Engineer: The target is a T9SS type A sorting domain-containing protein from an Aerophobetes bacterium: MRADLKVGLPAVAPALESLIVYPNPFKAAAGHSYITFEALTKEVTIRIFTLSGELVRKVELPFQYSWNWDLKNEQGEDVARGIYLYLVTNEAGEMRRGKIAVL

The starting nanobody, numbered sequentially along its chain, is: QVQLVESGGGVVQAGGSLRLSCAASGSIYRIIFAAWYRQAPGNVRRLVAAIFGSGEIINYEDSVRGRFTISRDNAENTVSLQMNSLKPEDTAIYYCNVDVLLRGTIDSYESWGQGTQVTVSS

In silico complex, binder last:
Amino acid sequence: MRADLKVGLPAVAPALESLIVYPNPFKAAAGHSYITFEALTKEVTIRIFTLSGELVRKVELPFQYSWNWDLKNEQGEDVARGIYLYLVTNEAGEMRRGKIAVL
Amino acid sequence: QVQLVESGGGVVQAGGSLRLSCAASGSIYRIIFAAWYRQAPGNVRRLVAAIFGSGEIINYEDSVRGRFTISRDNAENTVSLQMNSLKPEDTAIYYCNVDVLLRGTIDSYESWGQGTQVTVSS
Repeated sequence: MRADLKVGLPAVAPALESLIVYPNPFKAAAGHSYITFEALTKEVTIRIFTLSGELVRKVELPFQYSWNWDLKNEQGEDVARGIYLYLVTNEAGEMRRGKIAVL
Repeated sequence: QVQLVESGGGVVQAGGSLRLSCAASGSIYRIIFAAWYRQAPGNVRRLVAAIFGSGEIINYEDSVRGRFTISRDNAENTVSLQMNSLKPEDTAIYYCNVDVLLRGTIDSYESWGQGTQVTVSS
């Protein structure tokens, strides 16, 4: 076992008020590979939707400080350029939402 | 600018029902997201239910699950909350919150209603 194999798990945020979602806009041409949802609490659900309301991606994260969206839908396909809505909820009843531009 | 008209609030006996309505007006192409929040005296505003314009229901607060039903009518740009088996604990100001896509834009806009009082007496 390597001496540096295990680093202590990062603490989750105490509330969703500190949620940061970046980069926004996402620009593949600038070398961006992921959109990061950071400062998550425990027991989070993240949903990403088109402006028409169609579900693009849903993940449930029981204990994780951050999550990287690889710009793929539920079928593993790259999403089209456009504006997307995200909705982040947790079991404590908090909700944060916003918009992301994918260029 | 988007205008929201909330209606359907009032005073009702415990066990009764009310239907809240939130009608959006303006140059609206569609409602993309809608939610009802409530704020009881001395408490913060909390999410009650949310729905996407597609009809997918996102969440119900645990205490209202099975008693309240959120629905939408995209032709009338209206979101409703059917509240059955009402309890005194449901007493609050109820607020409609929407994201709408306006005609002639490629972006969405958030708007809040001014609130409607629901009072459930025992």

Analyst: All structures and changes in binding here are computed, not measured.

Engineer: The first step makes S54D in CDR2 and S108G in CDR3. What happens?

Analyst: Ser54 hydrogen-bonds to the target's Gly53 backbone, and Ser108's backbone to its Lys99. Predicted affinity falls, and no reliable pose emerges. Added charge or a floppier loop could be responsible, and neither mutation stays.

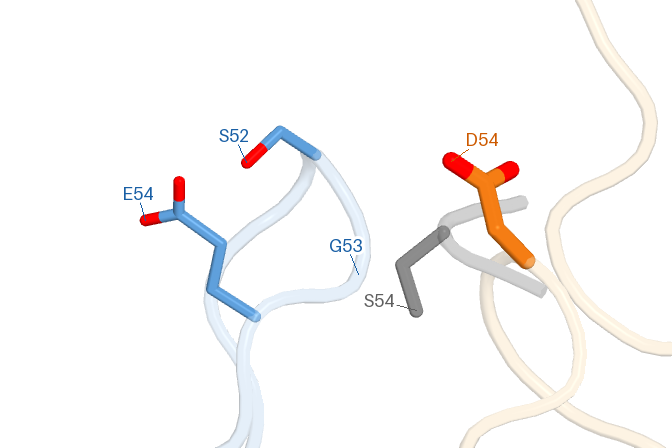
S54D near target Ser52, Gly53 and Glu54, with the old side chain gray, the new one orange and target residues blue. In every panel, a dashed line is a polar contact in that particular model; only those that persist from model to model count as bonds in the text.

Engineer: What about I32A in CDR1, with D99E and D107E in CDR3?

Analyst: Ile32 rests on target Leu51 and Leu85, while the aspartates form salt bridges with its Arg97 and Lys99, respectively. This is expected to be a weaker binder, with an uncertain placement. Alanine may cover too little hydrophobic surface, or the longer acids may fit poorly.

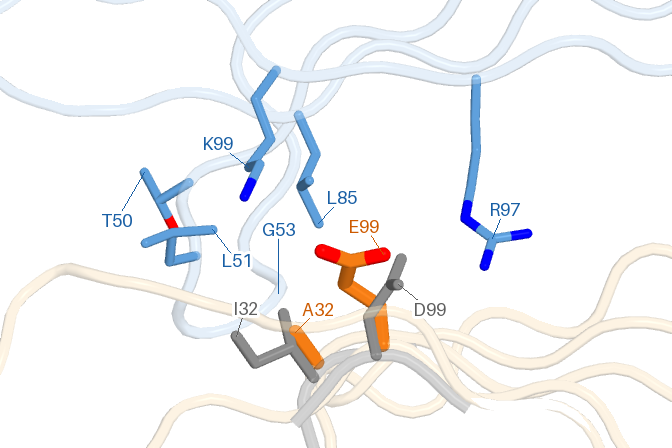
I32A and D99E, with target Leu51, Leu85, Arg97 and Lys99.

Engineer: And D107L with S108I?

Analyst: Both original residues engage target Lys99, through charge and backbone respectively. Predicted affinity drops, leaving no dependable pose. Leucine cannot form the salt bridge, which may contribute.

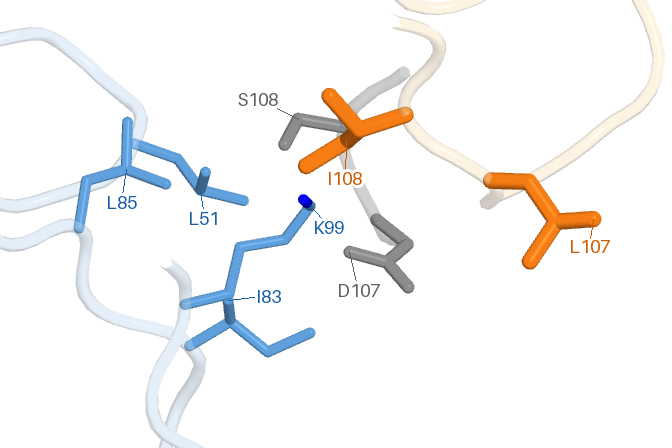
D107L and S108I near target Ile83 and Lys99.

Engineer: Suppose we combine I32P, F33R and N97V.

Analyst: Beside Ile32's leucine contacts, CDR1's Phe33 lies against target Leu87, Met95 and Arg97, and CDR3's Asn97 hydrogen-bonds to that arginine. Predicted affinity is about unchanged, but the pose differs. Pro32 meets target Glu38 and Tyr65, Val97 meets Leu9, and Arg33 touches Leu9, Pro10 and Tyr65, near the like-charged Lys6. That says little about the original site, and we keep the starting design.

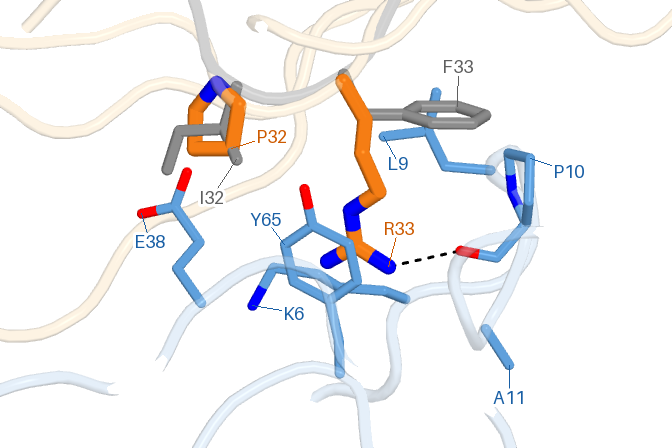
I32P and F33R near target Lys6, Leu9, Pro10, Glu38 and Tyr65, with the old binder laid onto the new pose.

Engineer: How do R30E in CDR1 and E56M in CDR2 fare?

Analyst: Arg30 only grazes target Ser52, and Glu56 its Phe49 and Leu55. The pair gives a weaker predicted binder with no trustworthy pose. Such faint contacts don't explain why.

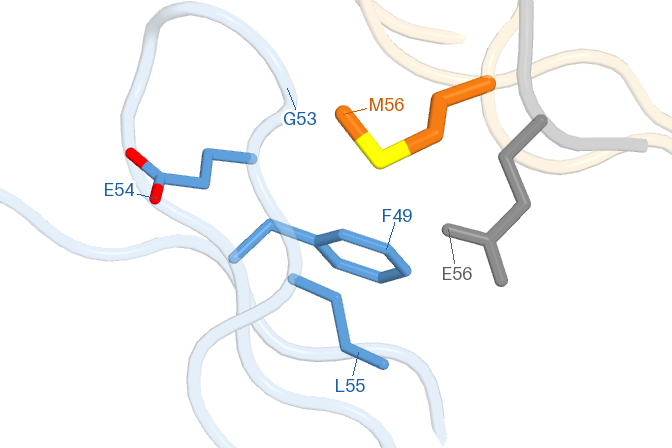
E56M near target Phe49 and Leu55.

Engineer: What does F52M do alone?

Analyst: Phe52, in CDR2, leans on the target's Phe49. Predicted affinity rises, making this the best design so far. Methionine keeps that contact, and its flexible chain may settle against the ring more easily.

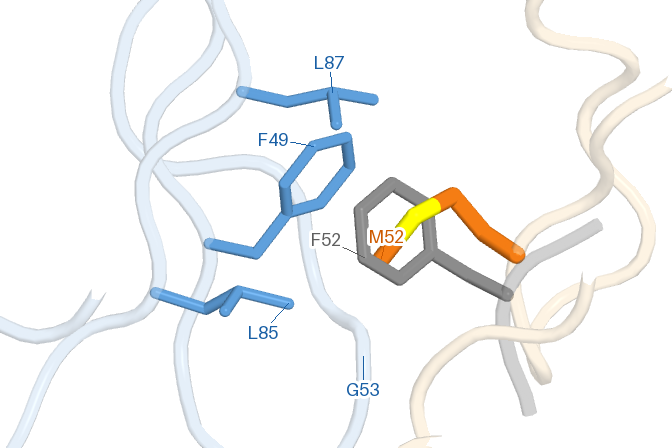
F52M with target Phe49, Gly53, Leu85 and Leu87.

Engineer: On that background, what about F33L and E56Y?

Analyst: Phe33 touches target Leu87, Met95 and Arg97, and Glu56 here forms a salt bridge with its Arg47. A stronger binder is expected, so both mutations carry forward. Leu33 retains the Leu87 contact, and Tyr56 covers target Phe49 and Leu55. The binder's framework Leu47 gains a backbone hydrogen bond to target Gly93, and its Ala50 reaches Met95, though the Ile32–Leu51 contact and Asp107–Lys99 bridge go. Better hydrophobic fit may outweigh the lost charge pairs, but this step cannot divide the credit.

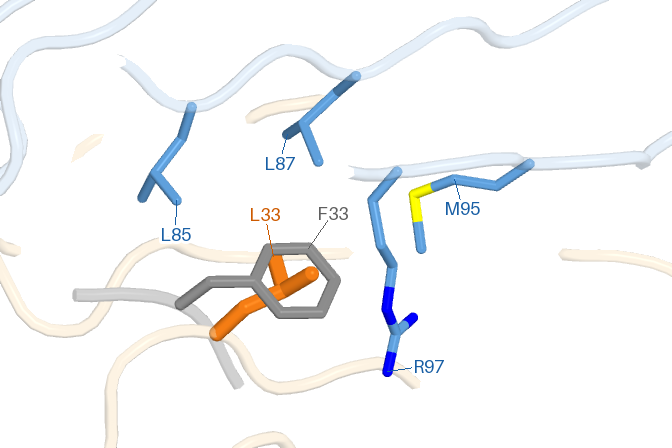
F33L with target Leu85, Leu87, Met95 and Arg97.

Engineer: Next, A50V in CDR2 and V98P in CDR3?

Analyst: Ala50 touches target Met95, and Val98 has no steady partner. Predicted affinity holds roughly level, so neither is adopted. Val50 keeps Met95 and Pro98 brushes target Arg97, while binder Leu33 and Ile58 lose target Leu87. The extra bulk seems to offer no net benefit.

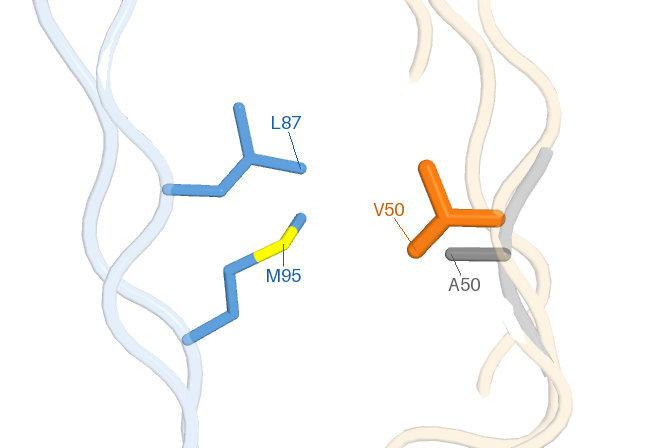
A50V beside target Leu87 and Met95.

Engineer: What follows from M52I and I58L, both in CDR2?

Analyst: Met52 contacts target Phe49 and Leu85, and Ile58 sits against its Arg47, Phe49 and Leu87. Predicted affinity falls sharply. Ile52 keeps Phe49 but trades Leu85 for Gly53 and Leu87, while Leu58 stops packing against Arg47 despite keeping a backbone bond to it. All these side chains are hydrophobic, so shape probably matters.

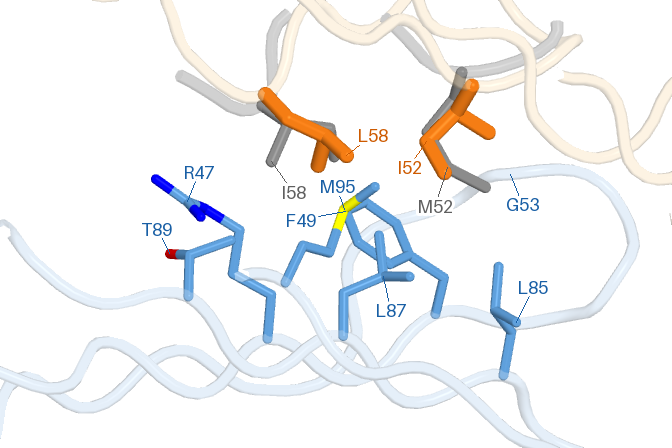
M52I and I58L around target Arg47, Phe49, Leu85 and Leu87.

Engineer: And S54F by itself?

Analyst: Ser54 nestles against target Gly53 and hydrogen-bonds to its backbone. The variant is expected to bind more weakly. Phenylalanine finds no lasting contact, suggesting that this loop suits a small hydrogen-bonding partner.

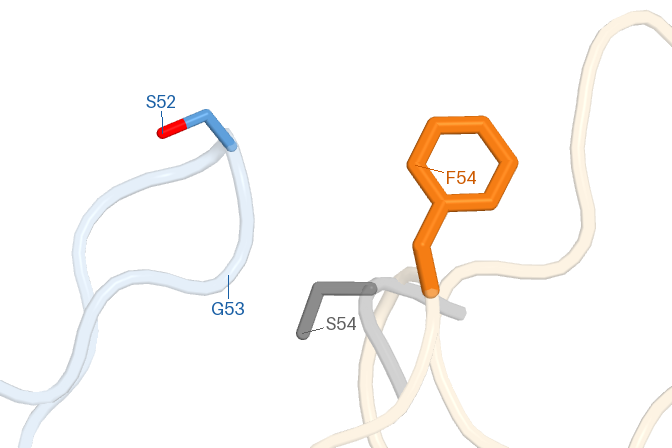
S54F near target Ser52 and Gly53.

Engineer: What about A34M in CDR1, G53S in CDR2 and D99S?

Analyst: Binder Ala34 and Gly53 have no steady contacts, and Asp99 pairs with target Arg97. Predicted affinity goes up, and this becomes the best design so far. Ser53 hydrogen-bonds to the target's Ser52 backbone, Ser99 to its Arg97, and Met34 still has no partner. Binder Arg30 also gains a bond to the target's Leu51 backbone. The added backbone bonds may help, though no mutation is tested alone.

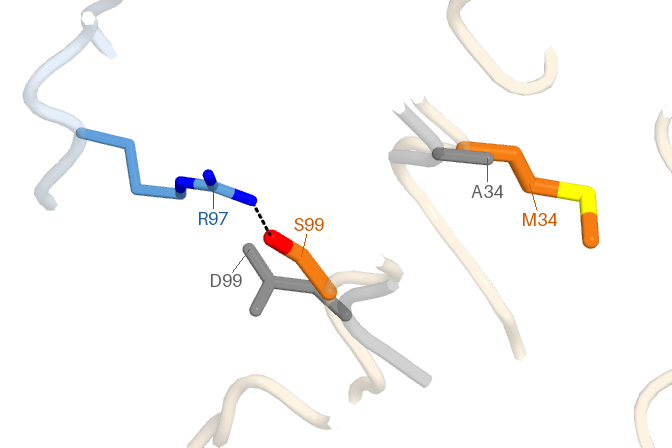
A34M and D99S, with target Arg97.

Engineer: From there, how does Y56I do?

Analyst: Tyr56 now spans target Arg47, Phe49 and Leu55. Predicted affinity declines. Isoleucine reaches only Phe49, probably being too short to cover the patch.

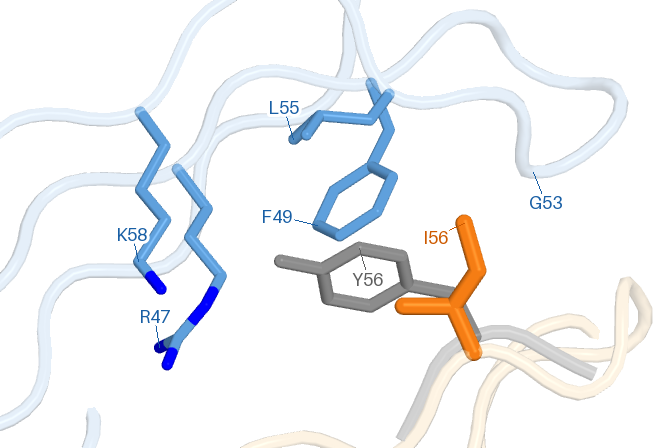
Y56I with target Arg47, Phe49 and Leu55.

Engineer: And the reversion L33F?

Analyst: Leu33 now touches target Leu87, Met95 and Arg97. We get a much weaker predicted binder. Phenylalanine has the same neighbours, but binder Arg30 loses its bond to target Leu51, and binder Leu47 its packing against Gly93. The larger ring may nudge the nanobody out of position.

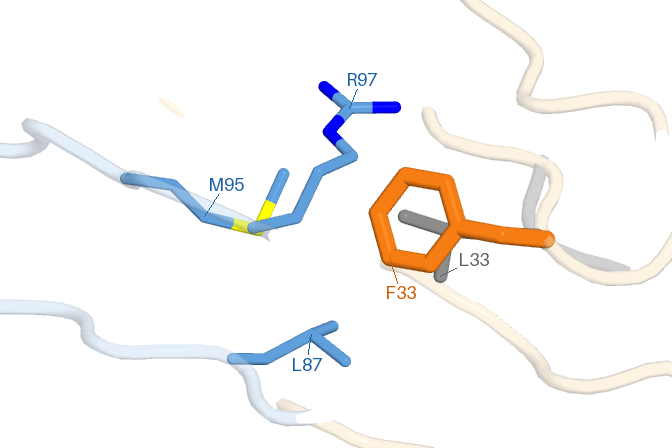
L33F with target Leu87, Met95 and Arg97.

Engineer: What of L33I with Y56F?

Analyst: Leu33 and Tyr56 start with the contacts just described. Predicted affinity drops steeply. Ile33 keeps only target Leu87, Phe56 loses target Arg47, and binder Ser53 loses its hydrogen bond. Altered branching, the missing hydroxyl or both could be to blame.

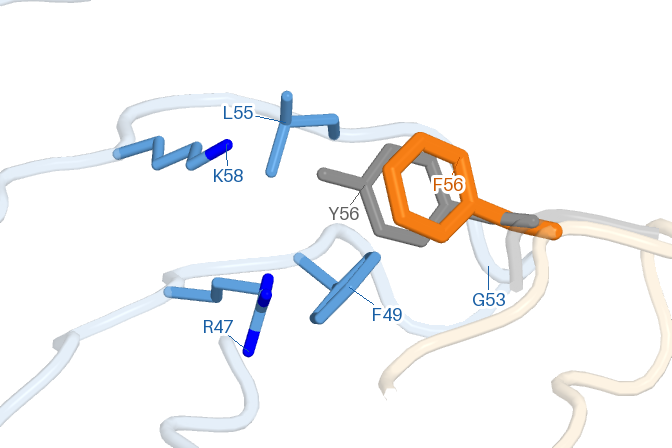
Y56F with target Arg47, Phe49 and Leu55.

Engineer: How about S54N and V98Y?

Analyst: Ser54 bonds to the target's Gly53 backbone, and Val98 skims its Arg97. This is expected to be a far weaker binder. Both replacements keep those contacts, but binder Tyr37 and Ser53 lose hydrogen bonds to target Arg97 and Ser52, and Tyr56 leaves Arg47. Added bulk may disturb the surrounding fit.

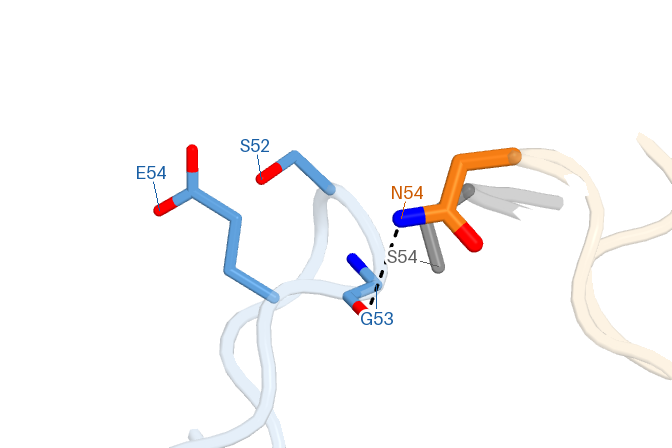
S54N near target Ser52, Gly53 and Glu54.

Engineer: And I32R with I106R?

Analyst: Ile32 lies on target Leu85, while CDR3's Ile106 touches its Ile83 and makes a backbone bond to Lys99. Predicted affinity plunges, without a credible pose. Arginines plausibly suit neither the hydrophobic surface nor the nearby positive charge.

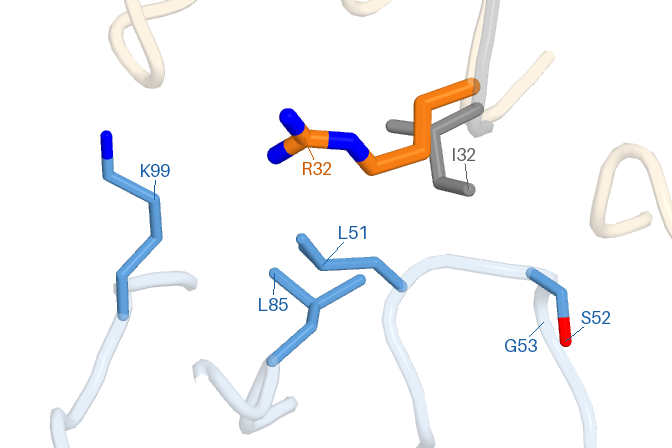
I32R near target Leu51, Leu85 and Lys99.

Engineer: What do I58T and V98W give?

Analyst: Ile58 covers target Arg47, Phe49 and Leu87, and Val98 hardly meets Arg97. A much weaker binder is predicted, and its placement is unresolved. Threonine may supply too little hydrophobic surface, or tryptophan may crowd CDR3.

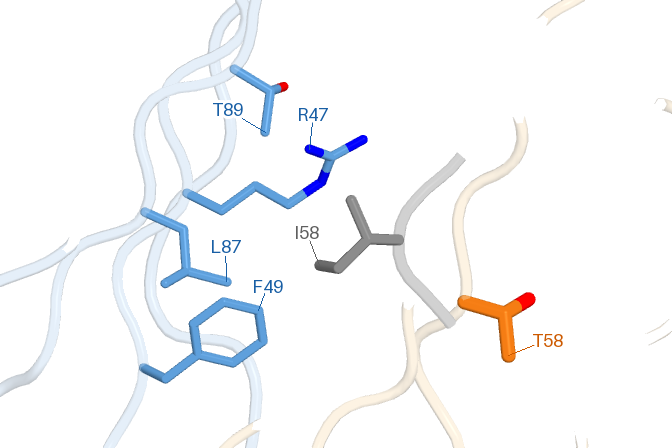
I58T with target Arg47, Phe49 and Leu87, the variant laid onto the earlier design's pose.

Engineer: Which design is best overall?

Analyst: The one carrying F33L, A34M, F52M, G53S, E56Y and D99S. It has a confidently modelled interface and far higher predicted affinity than the start: QVQLVESGGGVVQAGGSLRLSCAASGSIYRIILMAWYRQAPGNVRRLVAAIMSSGYIINYEDSVRGRFTISRDNAENTVSLQMNSLKPEDTAIYYCNVSVLLRGTIDSYESWGQGTQVTVSS

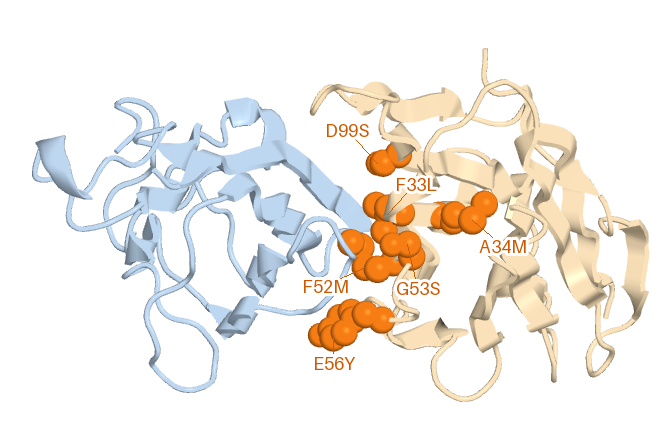
The final complex, target pale blue and binder pale orange, with side chains that differ from the start as orange spheres.

Engineer: So what does this target want from a binder?

Analyst: The predictions favor well-fitted hydrophobic side chains over the target's Phe49, Ile83, Leu85, Leu87 and Met95. On the binder, single mutations support leucine at 33, methionine at 52 and tyrosine at 56. Isoleucines at 32, 58 and 106 and framework Leu47 complete the cover, with less direct evidence.

Around that patch, they favor hydrogen bonds from binder Arg30, Ser53 and Ser54 to the backbone of target Leu51 through Gly53. Target Arg97 takes polar partners in binder Tyr37, Asn97, Ser99 and Glu110, so position 99 need not be acidic.

They argue against phenylalanine at binder 33, 52 or 54, and against shortening Tyr56 to isoleucine. Large aromatics at 98 and arginines at 32 and 106 also look risky, though those appear only in combined mutations.